# Design review: a minibinder against a Streptomyces CSD domain-containing protein

Target sequence: MDNRTTGFVKSFNRRAGYGFVLPVGSEEPVFFRAEDVEGGVRALSEGQQLSFVLVLGEGRFEARELRT

Starting minibinder sequence: MSAEEIEKEAEKLLVILKKNAPSLSEDELFDIAVERLRKYSLETLRAFFSYVYNAFQRRQAFIKDPEEVKIYEVMMFAAMEAIHEKERELAAQ

The two are predicted to dock like this:
């Protein structure tokens, strides 16, 4: 695995286009944008398992390249 | 805006959203938050987002009310949207 993390959608606001994922084994939610979900967010729901890359952004980790 | 002023603004918005949460949808709360935040500069909005994000990360394990968790999330989503609006405005100049 190339730096990919497995986790679950903790929350997602479809209209706003933002959400949080919770990496497996972590209690710290990680921010993501709808535009970073590969294949789009039409079927994305809370609790859904996905994989993503953690990227250190502007002072915080963000989830990118999210795949369901 | 100073760190203290950002903290006070975040607490005011939190109170406003908590007060309205029983009667408004998450989308309506989001709209209220974005409207309030539109008046701030990009620099202030980034600092506001960072403040709320750090407060959320430190507090979320102790927050027992799921509605309060959603209110923090609404604040962060609204700040990011306000940031995007400012960035789009600057890019269009």
């Amino acid at each position: 695995m190339d730096n990919r993390t497995t986790g679950f959608v903790k929350s997602f606001n479809r209209r706003a286009g933002y959400g949080f994922v919770l990496p497996v084994g972590s209690e710290e939610p990680v921010f993501f944008r709808a535009e970073d979900v590969e294949g789009g967010v039409r079927a994305l729901s809370e609790g859904q398992q996905l994989s993503f890359v953690l990227v250190l952004g502007e002072g915080r980790f963000e989830a990118r390249e999210l795949r369901t | 805006m100073s760190a203290e002023e950002i903290e006070k603004e975040a607490e005011k918005l939190l109170v406003i959203l908590k007060k309205n949460a029983p009667s408004l949808s998450e989308d309506e709360l989001f709209d209220i938050a974005v409207e309030r935040l539109r008046k701030y500069s990009l620099e202030t909005l980034r600092a506001f987002f960072s403040y709320v994000y750090n407060a959320f990360q430190r507090r979320q394990a102790f927050i027992k009310d799921p509605e309060e968790v959603k209110i923090y999330e609404v604040m962060m989503f609204a700040a990011m949207e306000a940031i995007h609006e400012k960035e789009r405005e600057l890019a269009a100049q």

The target is a cold-shock domain (CSD) containing protein from Streptomyces, of which this sequence may be a single domain. The site centres on an exposed aromatic patch, formed by Y18, F20 and F31 on the target's strands. Around it lie K10, S11 and N13, along with loops bearing R15, A16, E27, P29 and R60. The 93-residue binder covers the patch with helices 3 and 4, while helix 2 meets the edge near target R15.

All structures and binding outcomes here come from computational prediction, and none has been measured experimentally. Each variant is made from, and compared with, the working design, meaning the best design up to that point.

## 1. F56Y and R59N

Both replacements are in binder helix 3, where F56 only grazes target F20 and P29 and R59 has no lasting contact with the target. The modelled interaction gets stronger, and both enter the working design.

Y56 rests against F20 and P29 and hydrogen-bonds to target K10. N59 stays out of contact, and binder Q60 loses its hydrogen bond to the backbone of target E27. The new hydroxyl plausibly anchors the ring beside the aromatic patch, but the effects of the two replacements cannot be separated.

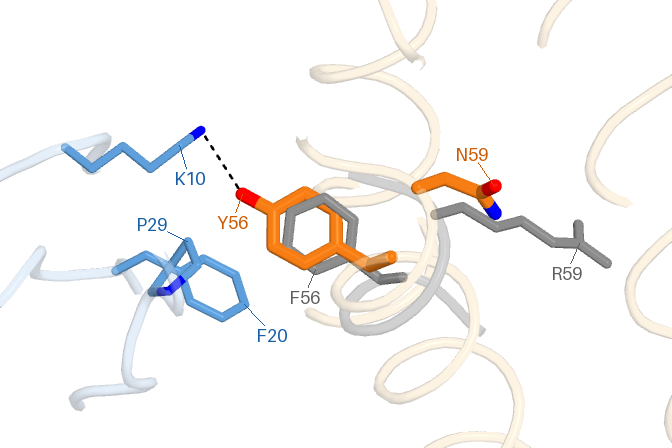
F56Y and R59N with target K10, F20 and P29, showing old side chains in gray, new ones in orange and target residues in blue. Each close-up shows one of several predicted models, with close polar atoms joined by dashes; a bond that most other predictions lack is treated as absent in the text.

## 2. S2T

Binder S2 lies in the N-terminal loop and does not engage the target. With threonine there, the modelled interaction is essentially unchanged, so serine stays. T2 makes no steady contact either, which probably explains the indifference.

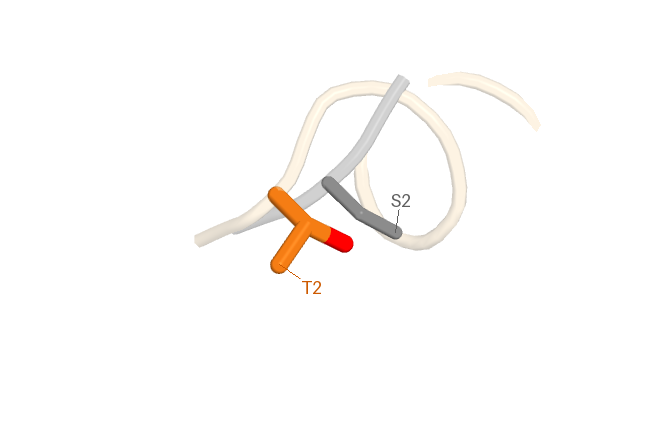
S2T, with no target residue near enough to draw.

## 3. F77P

F77, in binder helix 4, nestles among target N13, Y18, G19, F20 and F31. Proline makes the modelled interaction much weaker and is not kept. The variant cannot be placed reliably on the target. Proline removes the central aromatic ring and lacks the backbone NH that a helix uses for hydrogen bonding, and either could contribute.

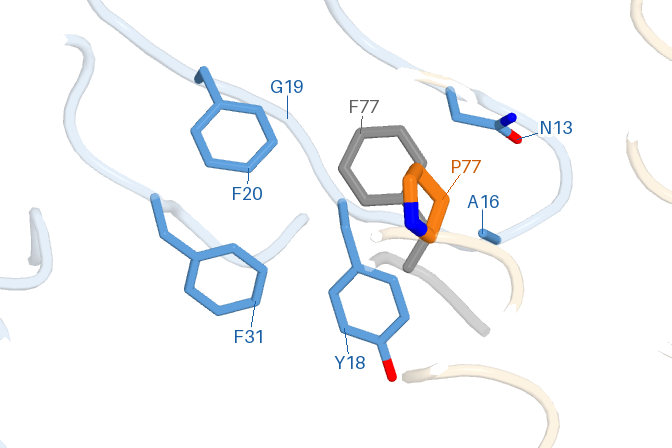
F77P with target N13, A16, Y18, G19, F20 and F31.

## 4. E81P

One turn further along helix 4, binder E81 hydrogen-bonds to target Y18. The modelled interaction weakens with proline, and the working design keeps E81.

P81 touches Y18 without the hydrogen bond. Binder F30 gains contact with target R15, but binder E26 loses its bond to target N13, and binder E73 and F77 part from target F20 and F31, respectively. Such scattered changes suggest that proline distorts the helix and shifts its seating.

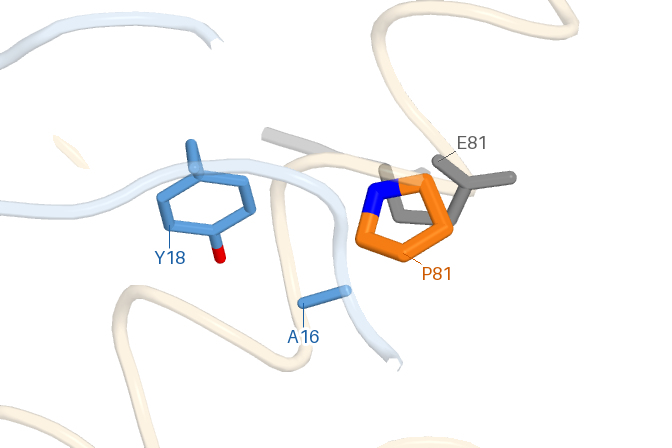
E81P beside target A16 and Y18.

## 5. A61P

A61, in binder helix 3, has no steady contact with the target. Replacing it with proline strengthens the modelled interaction, and P61 is carried forward.

The proline does not engage the target itself. However, binder R46 gains a salt bridge with target E58, and binder Q60 recovers its bond to the backbone of target E27. A backbone restriction late in helix 3 may position the neighbouring residues more favorably, though any such effect is indirect.

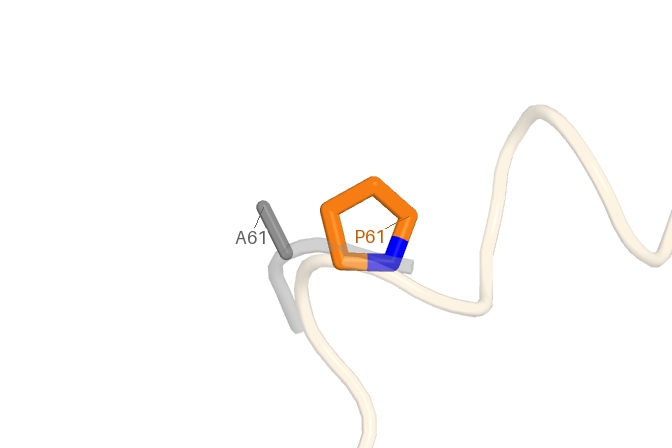
A61P, with no target residue within drawing range.

## 6. N54G

Binder N54 also sits in helix 3 without a regular partner on the target. The modelled interaction is weaker with glycine, so asparagine remains.

G54 makes no target contact. Binder Y53 gains contact with target F20 and hydrogen bonds to the backbones of target F31 and F61, while the salt bridge from binder R46 to target E58 disappears. Glycine may loosen the helix, at a cost that the added contacts do not repay.

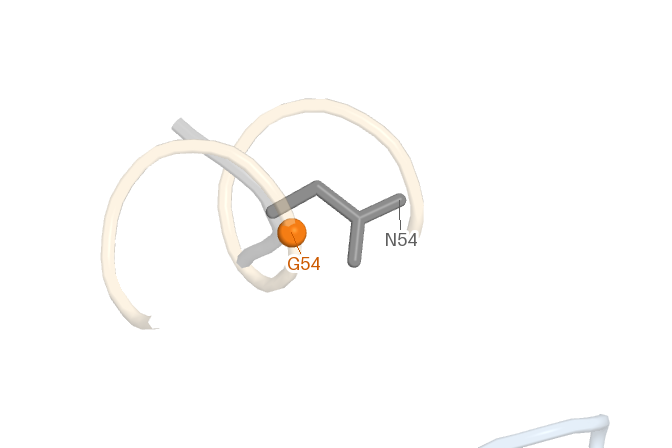
N54G, with no target residue close enough to appear.

## 7. Y53F

In the working design, Y53 of helix 3 lies against target R60. Removing its hydroxyl gives a weaker modelled interaction, and the replacement is dropped.

F53 touches both R60 and target F20, while binder H84 loses its packing against target R33. These contacts do not readily explain the result. The hydroxyl may simply suit the partly polar surroundings of the arginine.

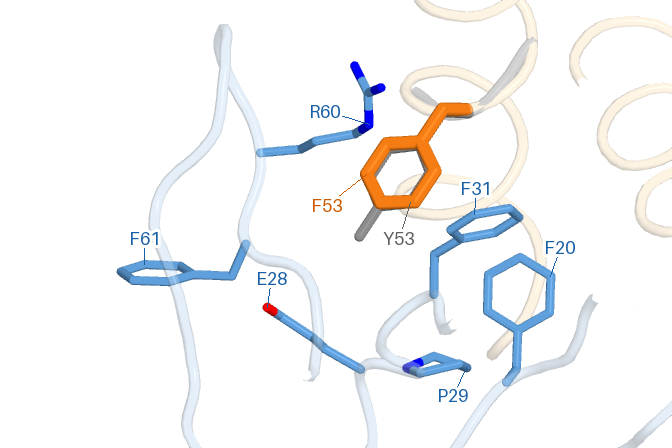
Y53F among target F20, E28, P29, F31, R60 and F61.

## 8. Y56F and F77M

Binder Y56 bonds to target K10 and leans on F20 and P29, while binder F77 fills the centre of the aromatic patch. Together the replacements weaken the modelled interaction, and neither is retained.

F56 keeps only the P29 contact. M77 reaches target N13, Y18 and F20 but no longer G19 or F31. Both the missing hydroxyl and the exchange of a flat ring for a flexible chain are plausible costs, and this variant cannot apportion them.

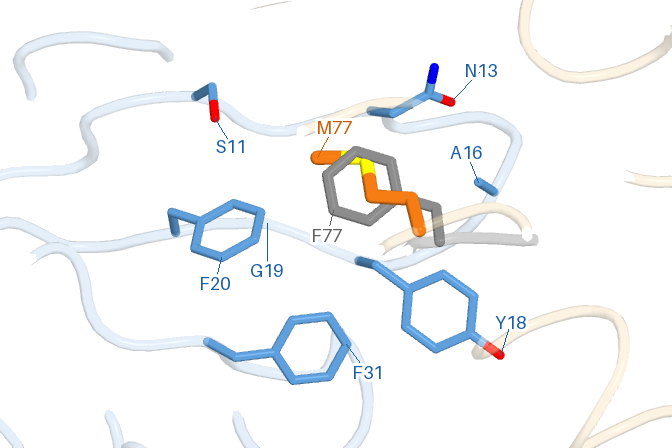
F77M with target S11, N13, A16, Y18, G19, F20 and F31.

## 9. Q57E

Q57, in binder helix 3, lies alongside target E28 and hydrogen-bonds to the backbone of P29. With glutamate the modelled interaction becomes far weaker, so Q57 stays.

E57 merely brushes target E27. Binder Y56 loses its bond to target K10, and binder Q60 loses its hold on target E27 and P29. Glutamate cannot donate a hydrogen bond as the amide can, and it brings negative charge to an acidic loop, which probably pushes this stretch of helix away.

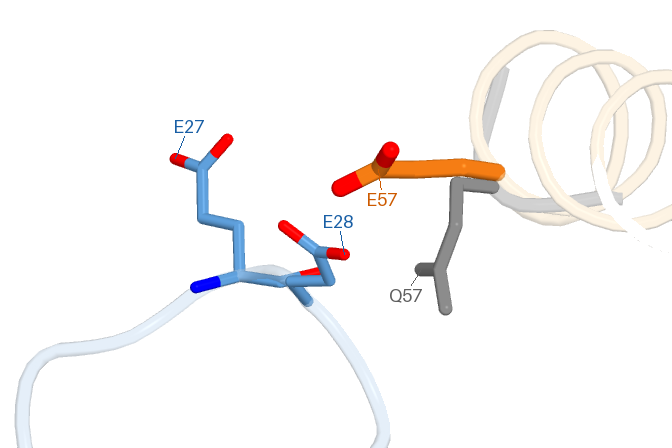
Q57E near target E27 and E28, with the old binder superimposed on the new pose.

## 10. M80A

M80, in binder helix 4, presses against target Y18 and F31. Alanine makes the modelled interaction much stronger and joins the working design.

Despite its size, A80 still touches both rings. Binder S50 gains a hydrogen bond to target R60, while binder H84 loses its packing against target R33. Methionine may have been too bulky here, with a methyl group letting the helices settle more snugly onto the patch.

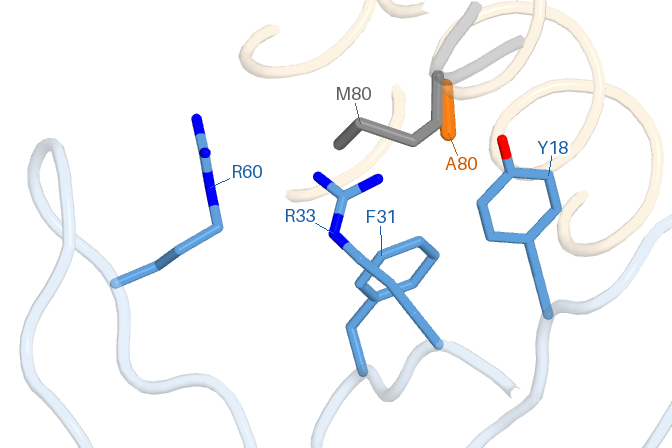
M80A with target Y18, F31, R33 and R60.

## 11. L37I and F77K

Binder L37, in helix 2, has no persistent target contact, whereas F77 meets the aromatic patch along with target N13 and G19. The modelled interaction weakens sharply, and both replacements are discarded.

No dependable bound arrangement emerges. Placing a charge where the central ring sat is the likelier cause, although a β-branched isoleucine could also disturb helix 2.

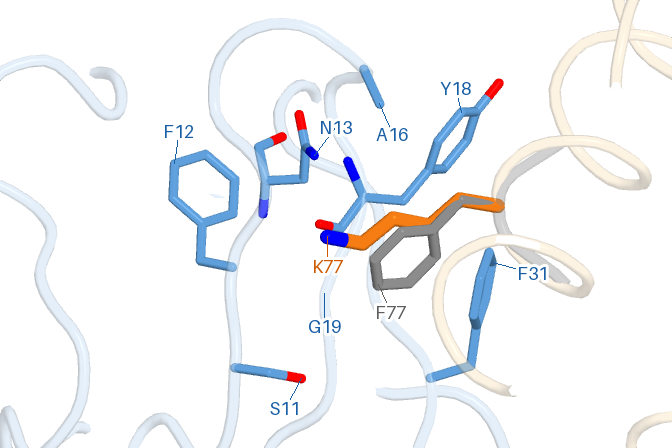
F77K, overlaid on the earlier design's pose, with target S11, F12, N13, A16, Y18, G19 and F31.

## 12. D27Q

At this stage D27, in binder helix 2, hydrogen-bonds to target N13 and rests against R15. A much weaker modelled interaction follows the change to glutamine, and aspartate is kept.

Q27 still touches R15 but loses the bond to N13. The short, negative side chain probably offers both a suitable reach to N13 and a favorable charge beside the arginine.

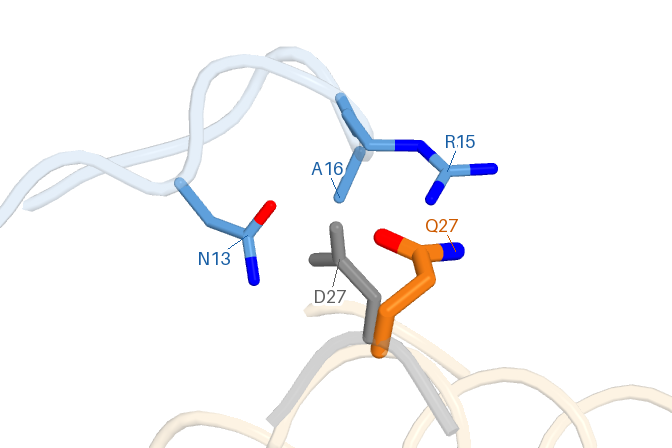
D27Q beside target N13, R15 and A16.

## 13. S2T

This replacement recurs in a working design that now contains A80, with S2 still free of target contacts. The modelled interaction holds about level, and serine remains. T2 again finds no partner, consistent with a position outside the interface.

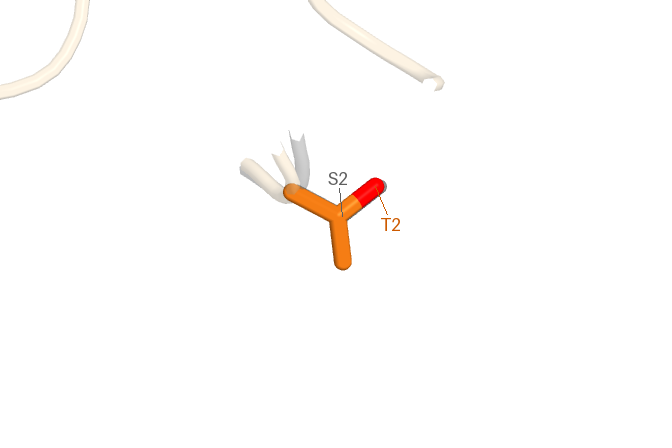
S2T, with no target residue close enough to show.

## 14. F49V

F49, in binder helix 3, spans target F31 and R60. Valine leaves the modelled interaction far weaker and is not adopted.

V49 reaches only R60. The bond from binder S50 to R60 is lost, as is the contact between binder Q60 and target P29. Valine appears too short to bridge to F31, and its branching is also less suited to a helix.

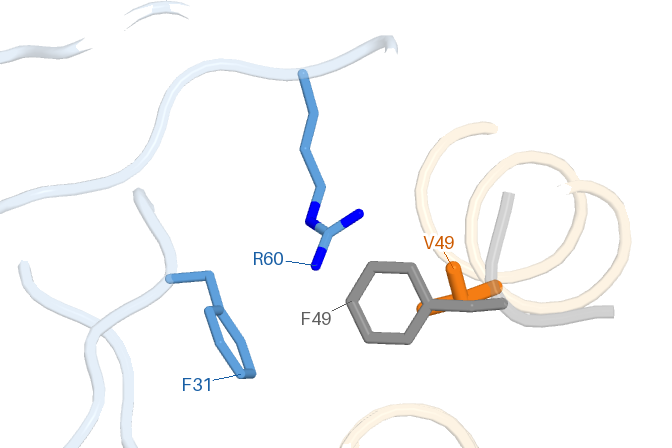
F49V with target F31 and R60.

## 15. E73H

E73, in binder helix 4, forms a salt bridge with target K10, hydrogen-bonds to S11 and touches F20. The modelled interaction gets much weaker with histidine, so the working design is unchanged.

H73 preserves the S11 and F20 contacts, but the salt bridge goes, along with the bond from binder Y56 to K10. The carboxylate probably holds the lysine where the tyrosine can also reach it, which a mostly neutral histidine would do poorly.

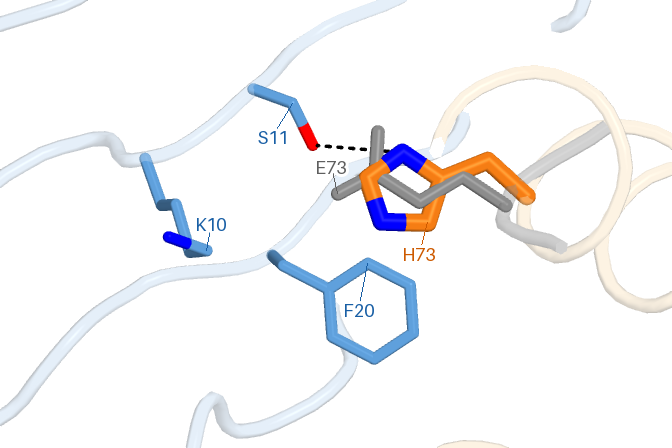
E73H with target K10, S11 and F20.

## 16. F77W

Binder F77 still contacts target N13, Y18, G19, F20 and F31. With tryptophan, the modelled interaction is about as strong as before, and phenylalanine stays.

W77 keeps all those contacts and extends to target S11. The patch seems to accept either aromatic ring, with no evident benefit from the extra surface.

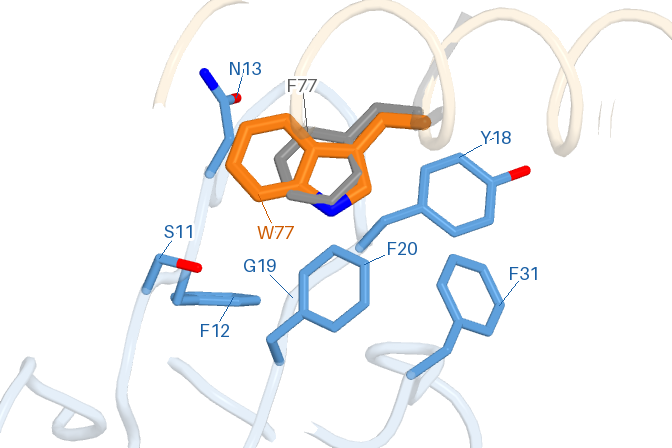
F77W among target S11, F12, N13, Y18, G19, F20 and F31.

## 17. F77E

Glutamate takes the place of the same binder ring, which sits against target Y18, F20 and F31. The modelled interaction is greatly weakened, and F77 is retained.

The variant's position on the target is too uncertain to assign contacts. A carboxylate is costly to strip of water and offers no flat nonpolar face. The likely need for such a face fits every variant at this position, since only tryptophan matches phenylalanine.

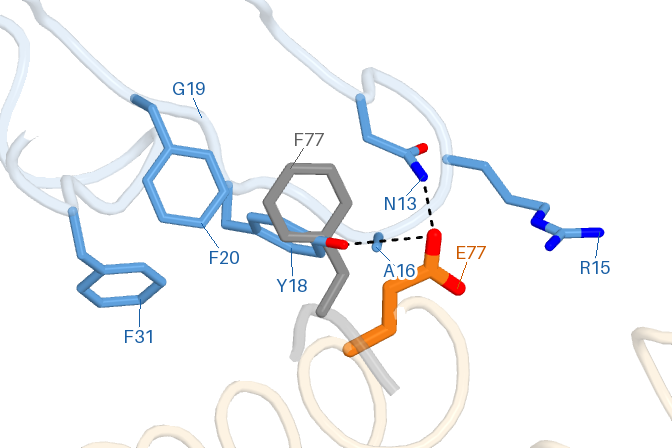
F77E with target N13, R15, A16, Y18, G19, F20 and F31.

## The resulting design

The best design overall is variant 10, which carries F56Y, R59N, A61P and M80A. Its modelled interaction is much stronger than that of the starting design, and its interface is predicted with confidence.

Final sequence: MSAEEIEKEAEKLLVILKKNAPSLSEDELFDIAVERLRKYSLETLRAFFSYVYNAYQRNQPFIKDPEEVKIYEVMMFAAAEAIHEKERELAAQ

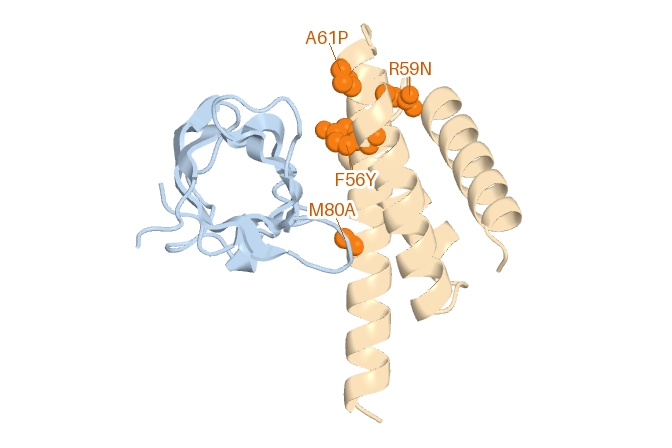
The whole final complex, with the target in pale blue, the binder in pale orange and side chains that differ from the start as orange spheres.

## What this target wants from a binder

At the centre, the predictions favor a close nonpolar fit to target Y18, F20 and F31. That means phenylalanine or tryptophan at binder position 77, a large ring at 49, and alanine in preference to methionine at 80.

Around the rim, they favor matched polar groups. Binder E73 and Y56 share target K10, although Y56 is never tested alone. A short acid at binder position 27 suits target N13 and R15, and a neutral amide at 57 suits the target loop from E27 to P29. Tyrosine is preferred to phenylalanine at binder position 53, beside target R60.

The predictions disfavor charge at binder position 77, an acid at 57, loss of the acid at 27 or 73, and valine at 49. They also argue against proline at 77 or 81 and glycine at 54, all within helices. Backbone effects depend on location, however, since proline at 61 strengthens the modelled interaction without any steady target contact of its own.